# Side-chain requirements of a nanobody directed at a DUF4143 domain-containing protein

## The starting interface

The starting design was a 125-residue nanobody, modelled with two loops and part of its framework lying against a DUF4143 domain-containing protein from Pseudomonadota. All structures were computed, and each effect on binding reflects a calculated assessment of the interface rather than an experiment.

Target sequence: MEVDFVLESTDRQLIGIEVKAAATVTHDDFRGLKKLQTLTGKRFVSGIVLHDGDQALPFGEGLWAVPFAML

Starting nanobody: QVQLVESGGGVVQTGDSLMLSCTVSGHTSSVKIKGWFRQTPRKQREFVAAINTADGITIYGNSVKGRFTVSRDNAKNMVYLRMNSLKPEDTAVYFCAVAFRATILAFLERKYNYWGQGTQVTVSS

Co-folded model of the target and the binder:
Amino acid sequence: MEVDFVLESTDRQLIGIEVKAAATVTHDDFRGLKKLQTLTGKRFVSGIVLHDGDQALPFGEGLWAVPFAML
Amino acid sequence: QVQLVESGGGVVQTGDSLMLSCTVSGHTSSVKIKGWFRQTPRKQREFVAAINTADGITIYGNSVKGRFTVSRDNAKNMVYLRMNSLKPEDTAVYFCAVAFRATILAFLERKYNYWGQGTQVTVSS
């Protein structure tokens, strides 16, 4: 289980990032991020799937789909 | 005008460690992100790691997470890449690069404004 990128703060907090070249994001797209969350526990702050769509959408428990265009 | 010079490359064996250094000179106050990429002859340039110069937040590519550590020394205008548990697959030319805008998309080559010449790392089995 691996996510595409991991951001880490100086106090060891983590944000996982998956990249999806599509406009549609489903719960299955967060599979790797959910595994990272389980393995890292309280260090995990958020998981993001970056996508080609136009809306930021929550997927629960600190998980978000975020458009590339917003960044 | 920013110049970047990598050092620390070489030939090592599987399982060894190396530390790469990159000296950033010139208009360094504009630099917000310092990053590392690597290139093999047959593949696109691959993101390795980057660090935000202000807050120290790091980002790592999946192939190196847990083995490589990026760090910086703002006083010396340097960025480092400590590479542990090296594998033959890590063999590449390693480039440091800098970006003038902070972004969580530091894994994208197009975000970087200036690039070093590269240093070769060769990991033999």
């Amino acid at each position: 289980m691996e996510v595409d990128f991991v951001l880490e703060s100086t106090d060891r907090q983590l944000i996982g990032i998956e990249v999806k070249a599509a406009a549609t994001v489903t719960h299955d797209d967060f599979r790797g991020l959910k595994k990272l969350q389980t393995l890292t526990g309280k260090r995990f702050v958020s998981g993001i799937v970056l996508h080609d769509g136009d809306q930021a959408l929550p997927f629960g428990e600190g998980l978000w789909a975020v458009p590339f265009a917003m960044l | 005008q920013v110049q970047l010079v990598e050092s620390g490359g070489g030939v090592v064996q599987t399982g060894d460690s190396l530390m790469l250094s990159c000296t950033v000179s010139g208009h360094t106050s504009s630099v917000k992100i310092k990053g590392w990429f690597r290139q093999t002859p047959r593949k696109q340039r691959e993101f390795v790691a980057a660090i935000n110069t202000a807050d120290g937040i790091t980002i790592y590519g999946n192939s190196v997470k847990g083995r490589f550590t990026v760090s910086r020394d703002n006083a010396k205008n340097m960025v480092y890449l400590r590479m542990n548990s090296l594998k033959p697959e890590d063999t590449a030319v390693y480039f440091c690069a800098v970006a003038f805008r902070a972004t969580i998309l530091a894994f994208l080559e197009r975000k970087y404004n200036y690039w070093g010449q590269g240093t070769q790392v060769t990991v033999s089995s």

Residues are numbered sequentially along each chain, without an antibody numbering scheme.

The nanobody's CDR2 and adjoining framework ran alongside a target strand, with Thr58, Tyr60 and Asn62 forming backbone hydrogen bonds to target Glu8, Val6 and Asp4, respectively. Framework Phe47 rested on target Phe5, while framework Lys65 touched target Val6 and formed a salt bridge with target Glu8. From CDR3, Ile104, Leu105 and Phe107 covered a hydrophobic face comprising target Phe5, Leu7, Val19, Leu50, Phe68 and Leu71.

Each trial altered the incumbent, the best nanobody so far, and was compared with it. Substitutions were carried forward only when the variant ranked higher.

## CDR2 along the target strand

Trial 1 changed isoleucine 59 to tryptophan in CDR2, and the predicted effect was negative. Ile59 had lain against target Phe5 and Leu7, whereas the variant could not be placed reliably on the target. The indole was probably too bulky for a position so close to the paired backbones.

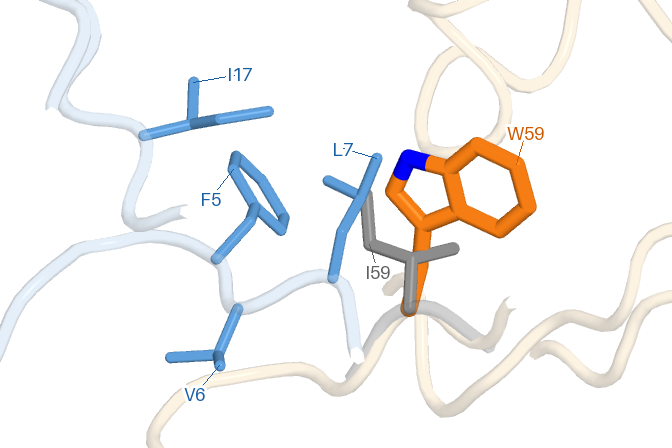
Isoleucine 59 to tryptophan, overlaid on the earlier pose near target Phe5, Val6, Leu7 and Ile17, with the old side chain gray, the new one orange and target residues blue. Dashes in these pictures mark polar contacts in a single prediction; some don't hold up in repeat predictions, and the text doesn't count them.

Trial 2 converted the neighbouring threonine 58 to valine, giving a better predicted binder. Both residues paired with the backbone of target Glu8, but valine exchanged threonine's additional hydrogen bond to that backbone for packing against Glu8. Valine keeps the β-branching that suits a strand, and its extra methyl group may have been more useful here than a hydroxyl. This variant became the incumbent.

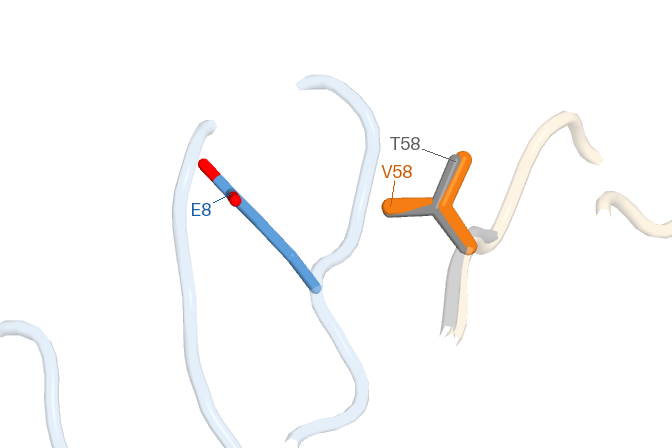
Threonine 58 to valine beside target Glu8.

In trial 3, asparagine 52 to aspartate and valine 58 to threonine, both in CDR2, ranked far lower. No dependable binding pose emerged. Returning to Thr58 undid the previous change, but the starting design had docked with that residue, which implicated Asp52. Since Asn52 had made no persistent target contact, the new charge may have acted indirectly, through the loop's conformation.

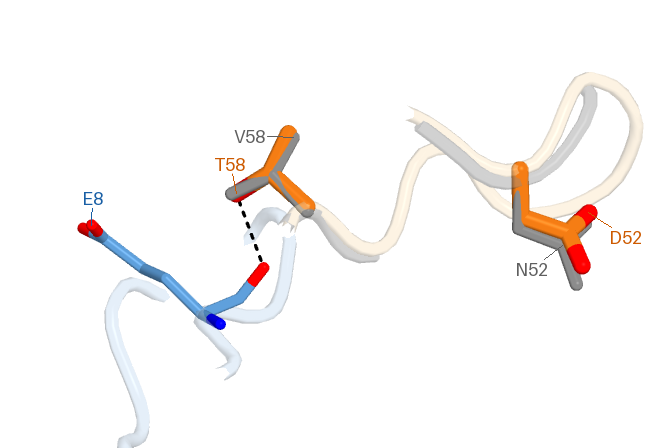
Valine 58 to threonine and asparagine 52 to aspartate, with target Glu8.

## The hydrophobic face beneath both loops

Trial 4 combined isoleucine 57 to threonine in CDR2 with leucine 105 to phenylalanine in CDR3, and was predicted to be advantageous. Thr57 kept the contact with target Ser9 and added Leu7. Phe105 stayed on target Leu71 but exchanged Phe68 for Ile17 and Leu50, two aliphatic strand residues well suited to a broad ring.

The surrounding CDR3 contacts also shifted. Phe107 traded target Val19 for Ile17, Ile104 left target Leu71, Leu108 reached it, and Arg110 formed a hydrogen bond to its backbone. Better coverage of the hydrophobic face was a plausible explanation, although neither substitution was tested alone. Both were carried forward.

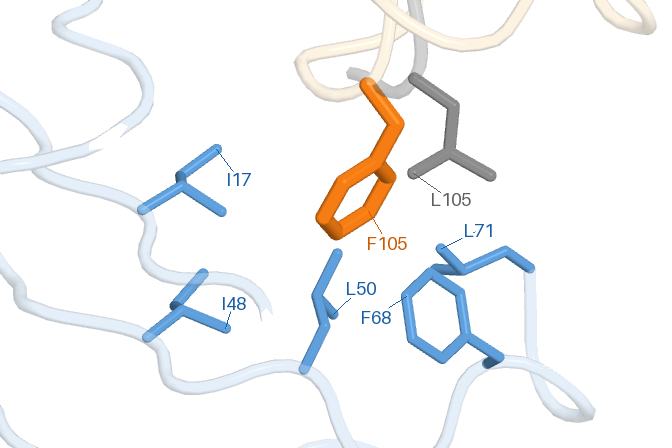
Leucine 105 to phenylalanine among target Ile17, Ile48, Leu50, Phe68 and Leu71.

Trial 5 paired aspartate 55 to arginine with isoleucine 59 to serine in CDR2; the predicted effect was strongly negative. Asp55 had only grazed target Thr10, while Ile59 had covered target Phe5 and Leu7. The variant had no well-defined pose. A small polar serine would shield those hydrophobic residues poorly, though the charge reversal may also have contributed.

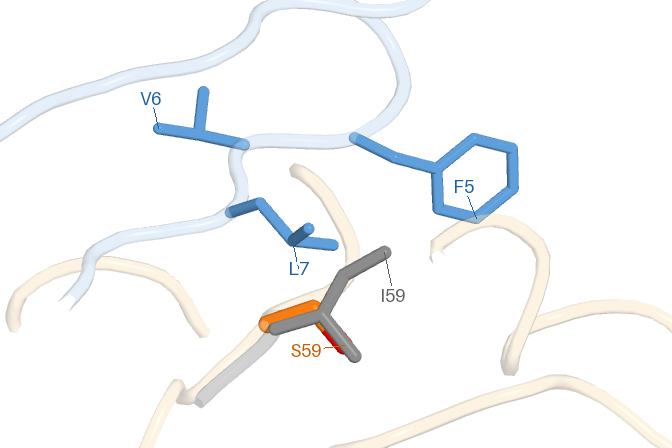
Isoleucine 59 to serine beside target Phe5, Val6 and Leu7.

Phenylalanine 107 to isoleucine and arginine 110 to valine, the CDR3 substitutions of trial 6, made a much poorer predicted binder. Its placement was uncertain. Phe107 had spanned target Phe5, Ile17 and Leu50, which a shorter side chain might not do, and valine could not reproduce the hydrogen bond from Arg110 to target Leu71. Either loss could have been responsible.

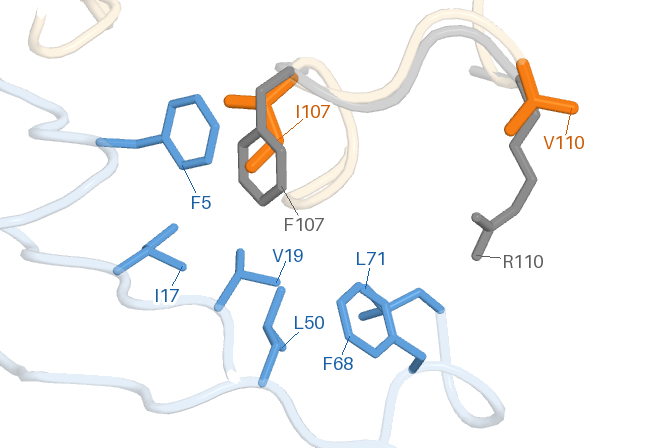
Phenylalanine 107 to isoleucine and arginine 110 to valine, overlaid on the earlier pose near target Phe5, Ile17, Val19, Leu50, Phe68 and Leu71.

Trial 7 returned to CDR2 with threonine 57 to asparagine and isoleucine 59 to phenylalanine, and ranked lower. Asn57 retained target Ser9 and hydrogen-bonded to the backbone of Thr10, but lost Leu7. Phe59 kept target Leu7 and lost Phe5. Framework Asn62 gained packing and a hydrogen bond with target Glu2, yet the new polar contacts apparently did not compensate for the altered hydrophobic fit.

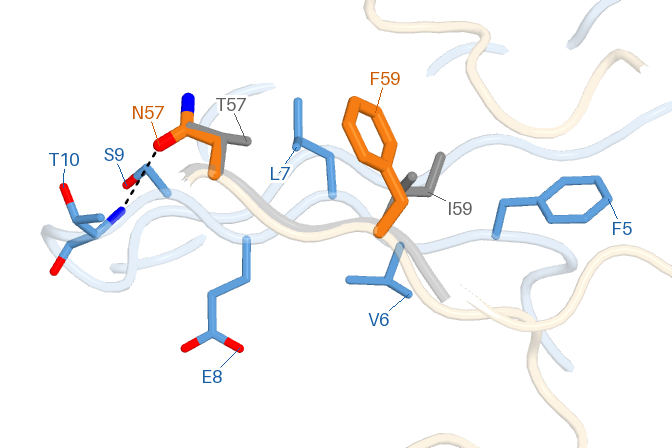
Threonine 57 to asparagine and isoleucine 59 to phenylalanine along target residues Phe5 to Thr10.

For trial 8, glycine 56 to leucine in CDR2 and phenylalanine 107 to glutamine in CDR3 were predicted to be severely damaging. The model did not settle on a convincing complex. Glutamine offered a polar amide where a ring had met target Phe5, Ile17 and Leu50. Gly56 had only skirted target Thr10, but replacing it could have strained the loop.

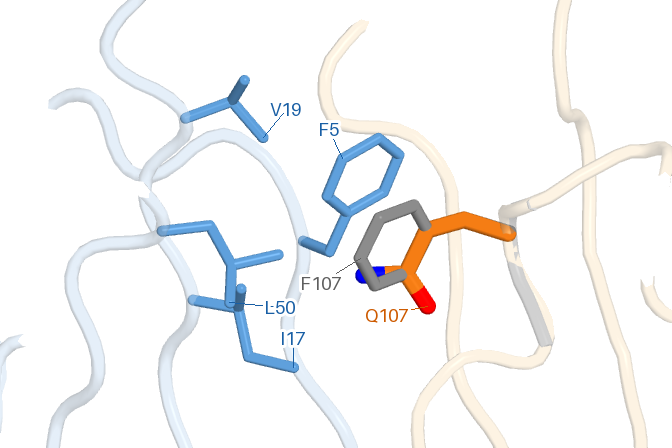
Phenylalanine 107 to glutamine, overlaid on the earlier pose near target Phe5, Ile17, Val19 and Leu50.

Trial 9 changed isoleucine 104 to phenylalanine and leucine 108 to arginine in CDR3, with a negative predicted effect. The new residues kept their predecessors' partners, target Leu7 and Leu71 respectively, and nanobody Asn62 again engaged target Glu2. The contacts therefore did not explain the decline. Possibly the ring added bulk without reaching new surface, or the charge sat poorly beside a leucine.

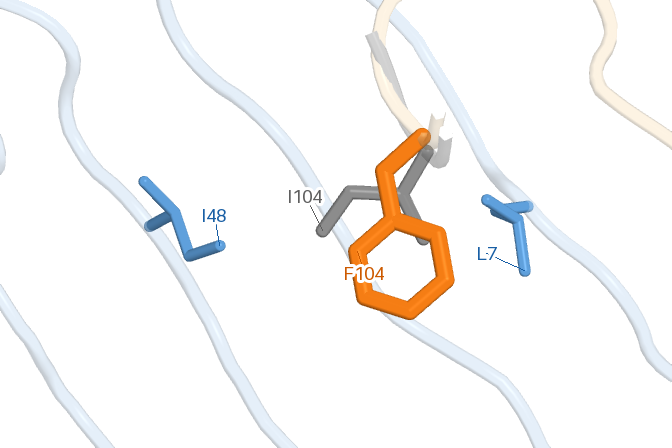
Isoleucine 104 to phenylalanine near target Leu7 and Ile48.

In trial 10, phenylalanine 105 to histidine and arginine 110 to tyrosine, also in CDR3, ranked much lower. No reliable arrangement was found. Histidine is smaller and more polar than the ring that had covered target Ile17, Leu50 and Leu71, and the arginine that bonded to the Leu71 backbone was removed at the same time. The two effects could not be separated.

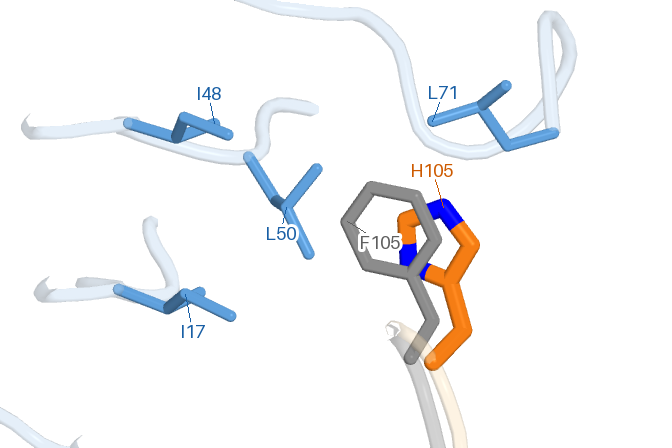
Phenylalanine 105 to histidine among target Ile17, Ile48, Leu50 and Leu71.

Trial 11 introduced valine 58 to asparagine and isoleucine 59 to glutamate in CDR2, producing a far poorer predicted binder. The model could not position it with confidence. Val58 had paired with target Glu8, and Ile59 had rested on target Phe5 and Leu7. Losing both β-branched residues may have weakened the strand pairing, while glutamate would have brought a charge onto hydrophobic surface.

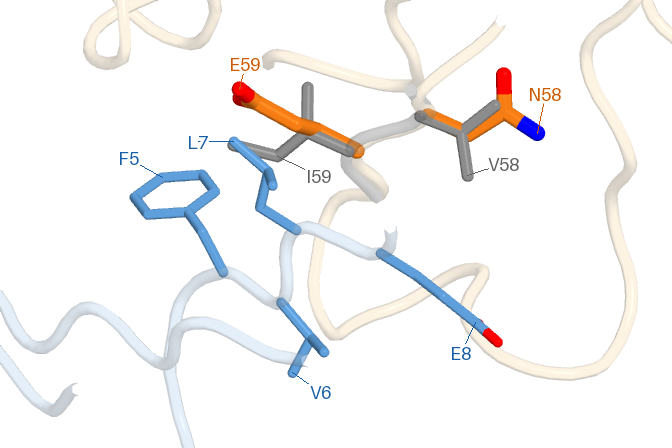
Valine 58 to asparagine and isoleucine 59 to glutamate, overlaid on the earlier pose along target Phe5 to Glu8.

## CDR3 near target Leu71 and CDR2 near target Leu7

Trial 12 changed only phenylalanine 105 to tyrosine in CDR3 and was predicted to be tolerated, with essentially no change in rank. Tyr105 contacted the same target residues, Ile17, Leu50 and Leu71. The shared six-membered ring seemed to supply the packing, with no evident benefit or cost from the hydroxyl. The incumbent kept Phe105.

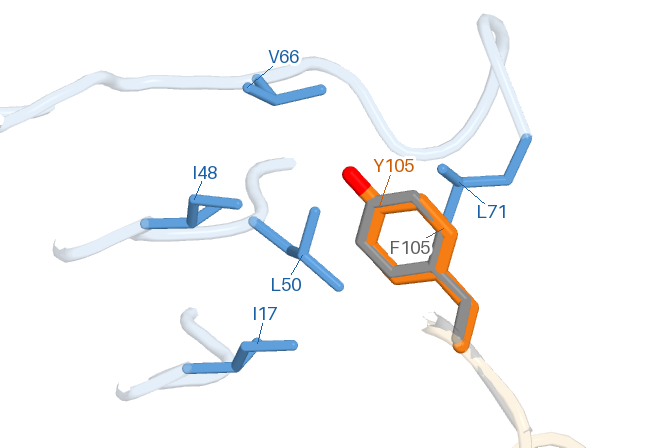
Phenylalanine 105 to tyrosine among target Ile17, Ile48, Leu50, Val66 and Leu71.

With phenylalanine 105 to proline and lysine 111 to alanine in CDR3, the predicted effect in trial 13 was strongly negative. The binding mode became indeterminate. Lys111 had made only glancing contact with target Leu71, so proline was the likelier, though unproven, cause. It both constrains the backbone and lacks the reach to span target Ile17, Leu50 and Leu71.

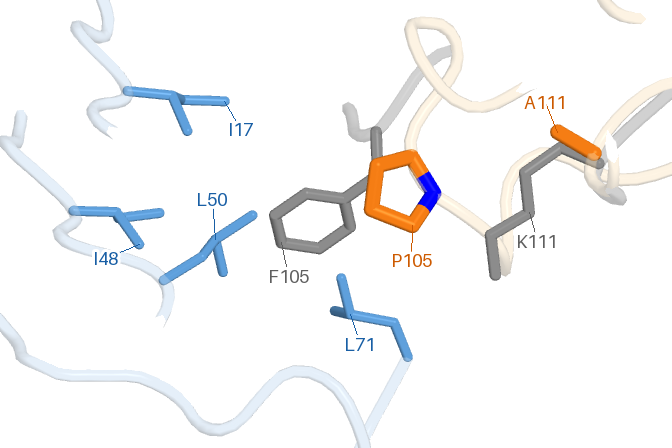
Phenylalanine 105 to proline and lysine 111 to alanine, overlaid on the earlier pose near target Ile17, Ile48, Leu50 and Leu71.

Trial 14, isoleucine 59 to alanine in CDR2 with phenylalanine 107 to leucine in CDR3, ranked far lower and yielded no trustworthy pose. Both original residues had touched target Phe5, with Ile59 also covering Leu7 and Phe107 covering Ile17 and Leu50. Because both replacements were nonpolar but smaller, the result suggested that hydrophobicity was insufficient without the right size and shape.

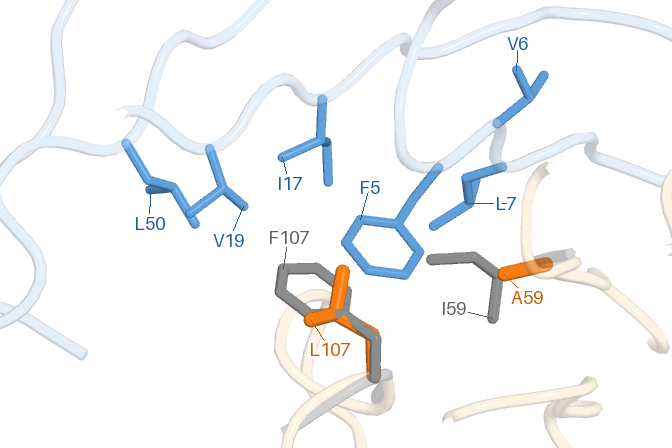
Phenylalanine 107 to leucine and isoleucine 59 to alanine, overlaid on the earlier pose near target Phe5, Leu7, Ile17 and Leu50.

The substitutions of trial 15, isoleucine 59 to asparagine in CDR2 and arginine 110 to isoleucine in CDR3, were predicted to be highly damaging. The complex was again poorly defined. Each plausibly mismatched its surroundings: an amide now faced target Phe5 and Leu7, while a hydrocarbon replaced the hydrogen-bond donor to target Leu71.

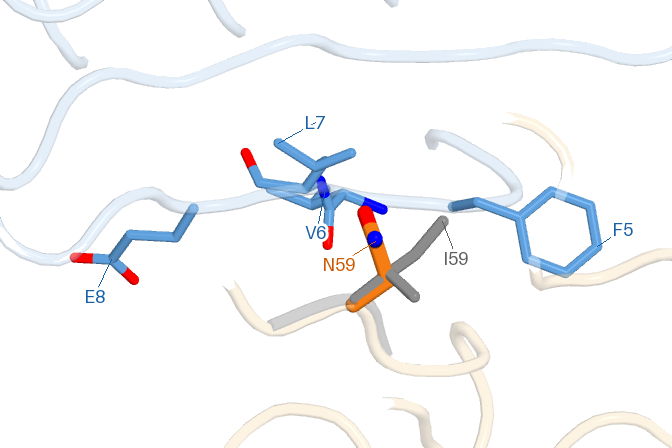
Isoleucine 59 to asparagine, overlaid on the earlier pose along target Phe5 to Glu8.

Trial 16 changed phenylalanine 105 to serine and leucine 108 to isoleucine in CDR3, giving a much poorer predicted binder. Here a pose survived. Ser105 touched only target Leu71, having lost Ile17 and Leu50, while position 108 moved from target Leu71 to Phe68. Nanobody Arg110 also lost its hydrogen bond. Uncovering the hydrophobic strand residues probably mattered most, although the substitutions were not separated.

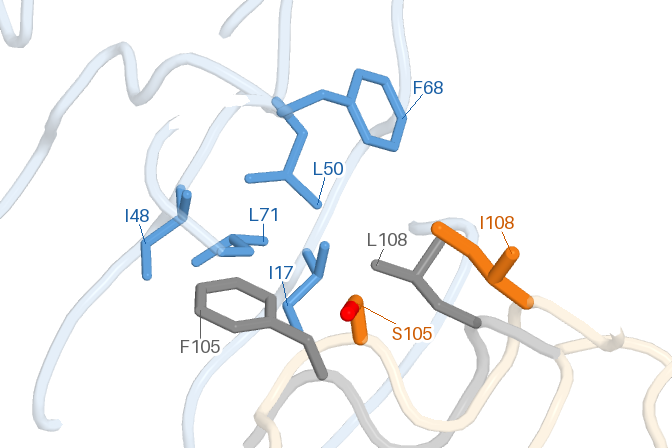
Phenylalanine 105 to serine and leucine 108 to isoleucine near target Ile17, Ile48, Leu50, Phe68 and Leu71.

Isoleucine 59 to proline in CDR2 and leucine 108 to phenylalanine in CDR3 ranked far lower in trial 17. No credible docking geometry remained. Proline could have distorted the strand pairing on either side of it, besides removing isoleucine's cover of target Phe5 and Leu7. Whether a ring could replace Leu108 against target Leu71 was left unresolved.

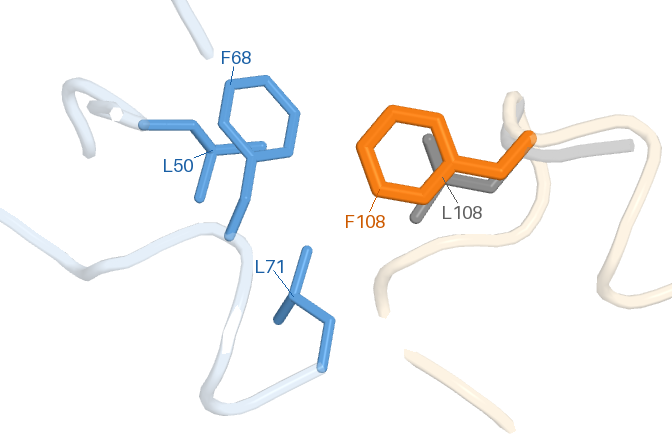
Leucine 108 to phenylalanine, overlaid on the earlier pose near target Leu50, Phe68 and Leu71.

## The flanks of the interface

Trial 18 tested valine 58 to glutamate alone in CDR2, and the predicted effect was negative. The backbone hydrogen bond with target Glu8 persisted, but the packing against that residue disappeared, and nanobody Ile59 lost target Phe5. Repulsion between the glutamates may have added to the loss of valine's compact nonpolar surface.

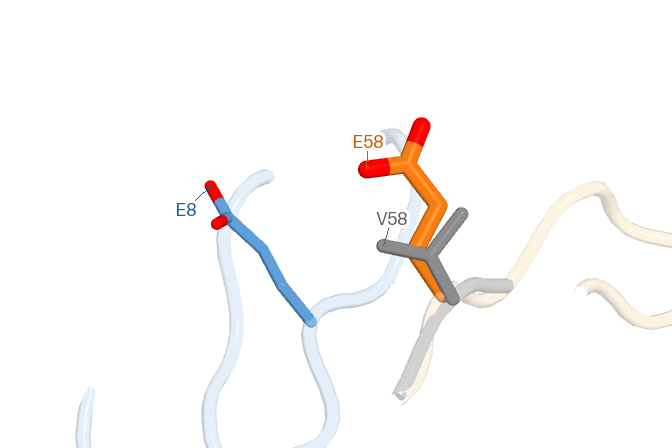
Valine 58 to glutamate beside target Glu8.

Trial 19 combined isoleucine 104 to tryptophan and lysine 111 to phenylalanine in CDR3, and ranked higher. Whereas Ile104 had touched only target Leu7, Trp104 also reached Ile15 and Ile48, which Phe104 had not done in trial 9. Phe111, like the lysine, merely brushed target Leu71. Nanobody Ile59 lost target Phe5 and Leu108 lost target Leu71. The indole's wider hydrophobic reach was the likeliest source of the gain, although it was not isolated. Both substitutions were retained.

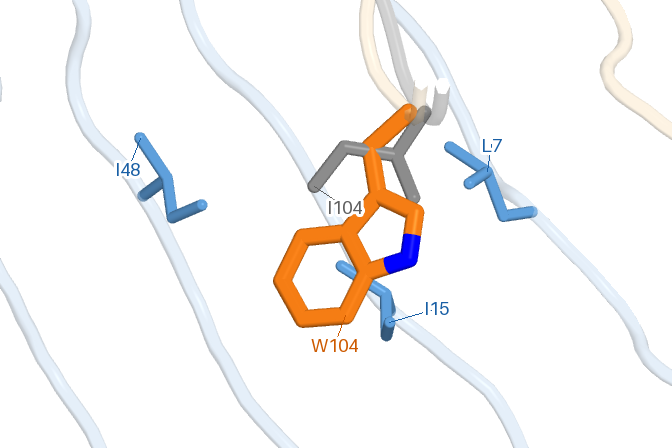
Isoleucine 104 to tryptophan against target Leu7, Ile15 and Ile48.

## The resulting complex

The variant from trial 19 was the best overall and a far better predicted binder than the start. It carried the substitutions to Thr57, Val58, Trp104, Phe105 and Phe111.

Final nanobody: QVQLVESGGGVVQTGDSLMLSCTVSGHTSSVKIKGWFRQTPRKQREFVAAINTADGTVIYGNSVKGRFTVSRDNAKNMVYLRMNSLKPEDTAVYFCAVAFRATWFAFLERFYNYWGQGTQVTVSS

Its interface was modelled with confidence and preserved the original backbone pairing. In this model, Phe105 also touched target Ile48, Leu108 lay against target Phe68, and Thr57 contacted only target Ser9. Lys65 remained on target Val6 without its salt bridge.

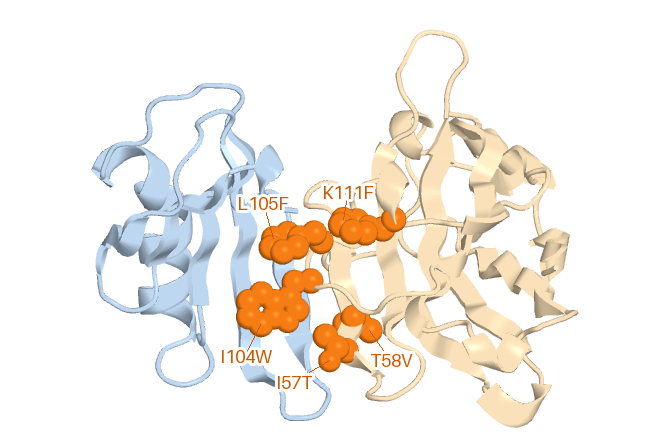
The whole final complex, with the target pale blue, the nanobody pale orange and side chains that differ from the start as orange spheres.

## What the target wants from a binder

The predictions favored backbone pairing of nanobody positions 58, 60 and 62 with target Glu8, Val6 and Asp4, with framework Phe47 against target Phe5. Position 58 was best served by a small, nonpolar, β-branched valine. Position 59, over target Leu7, favored isoleucine: tryptophan alone ranked lower, as did every pair that placed an aromatic, small, polar, charged or proline residue there.

In CDR3, they favored broad aromatic coverage of the hydrophobic face. This meant tryptophan at 104 for target Leu7, Ile15 and Ile48; phenylalanine or tyrosine at 105 for target Ile17, Leu50 and Leu71; and phenylalanine at 107 for target Phe5, Ile17 and Leu50. Leu108 near target Phe68 and Arg110 at the target Leu71 backbone completed the site. Apart from tyrosine at 105, the evidence for these preferences came from paired substitutions.

The predictions argued against acidic residues at nanobody positions 52 and 58 and, less certainly, against proline at 59 or 105, smaller or more polar replacements for the rings at 105 and 107, and loss of the arginine at 110.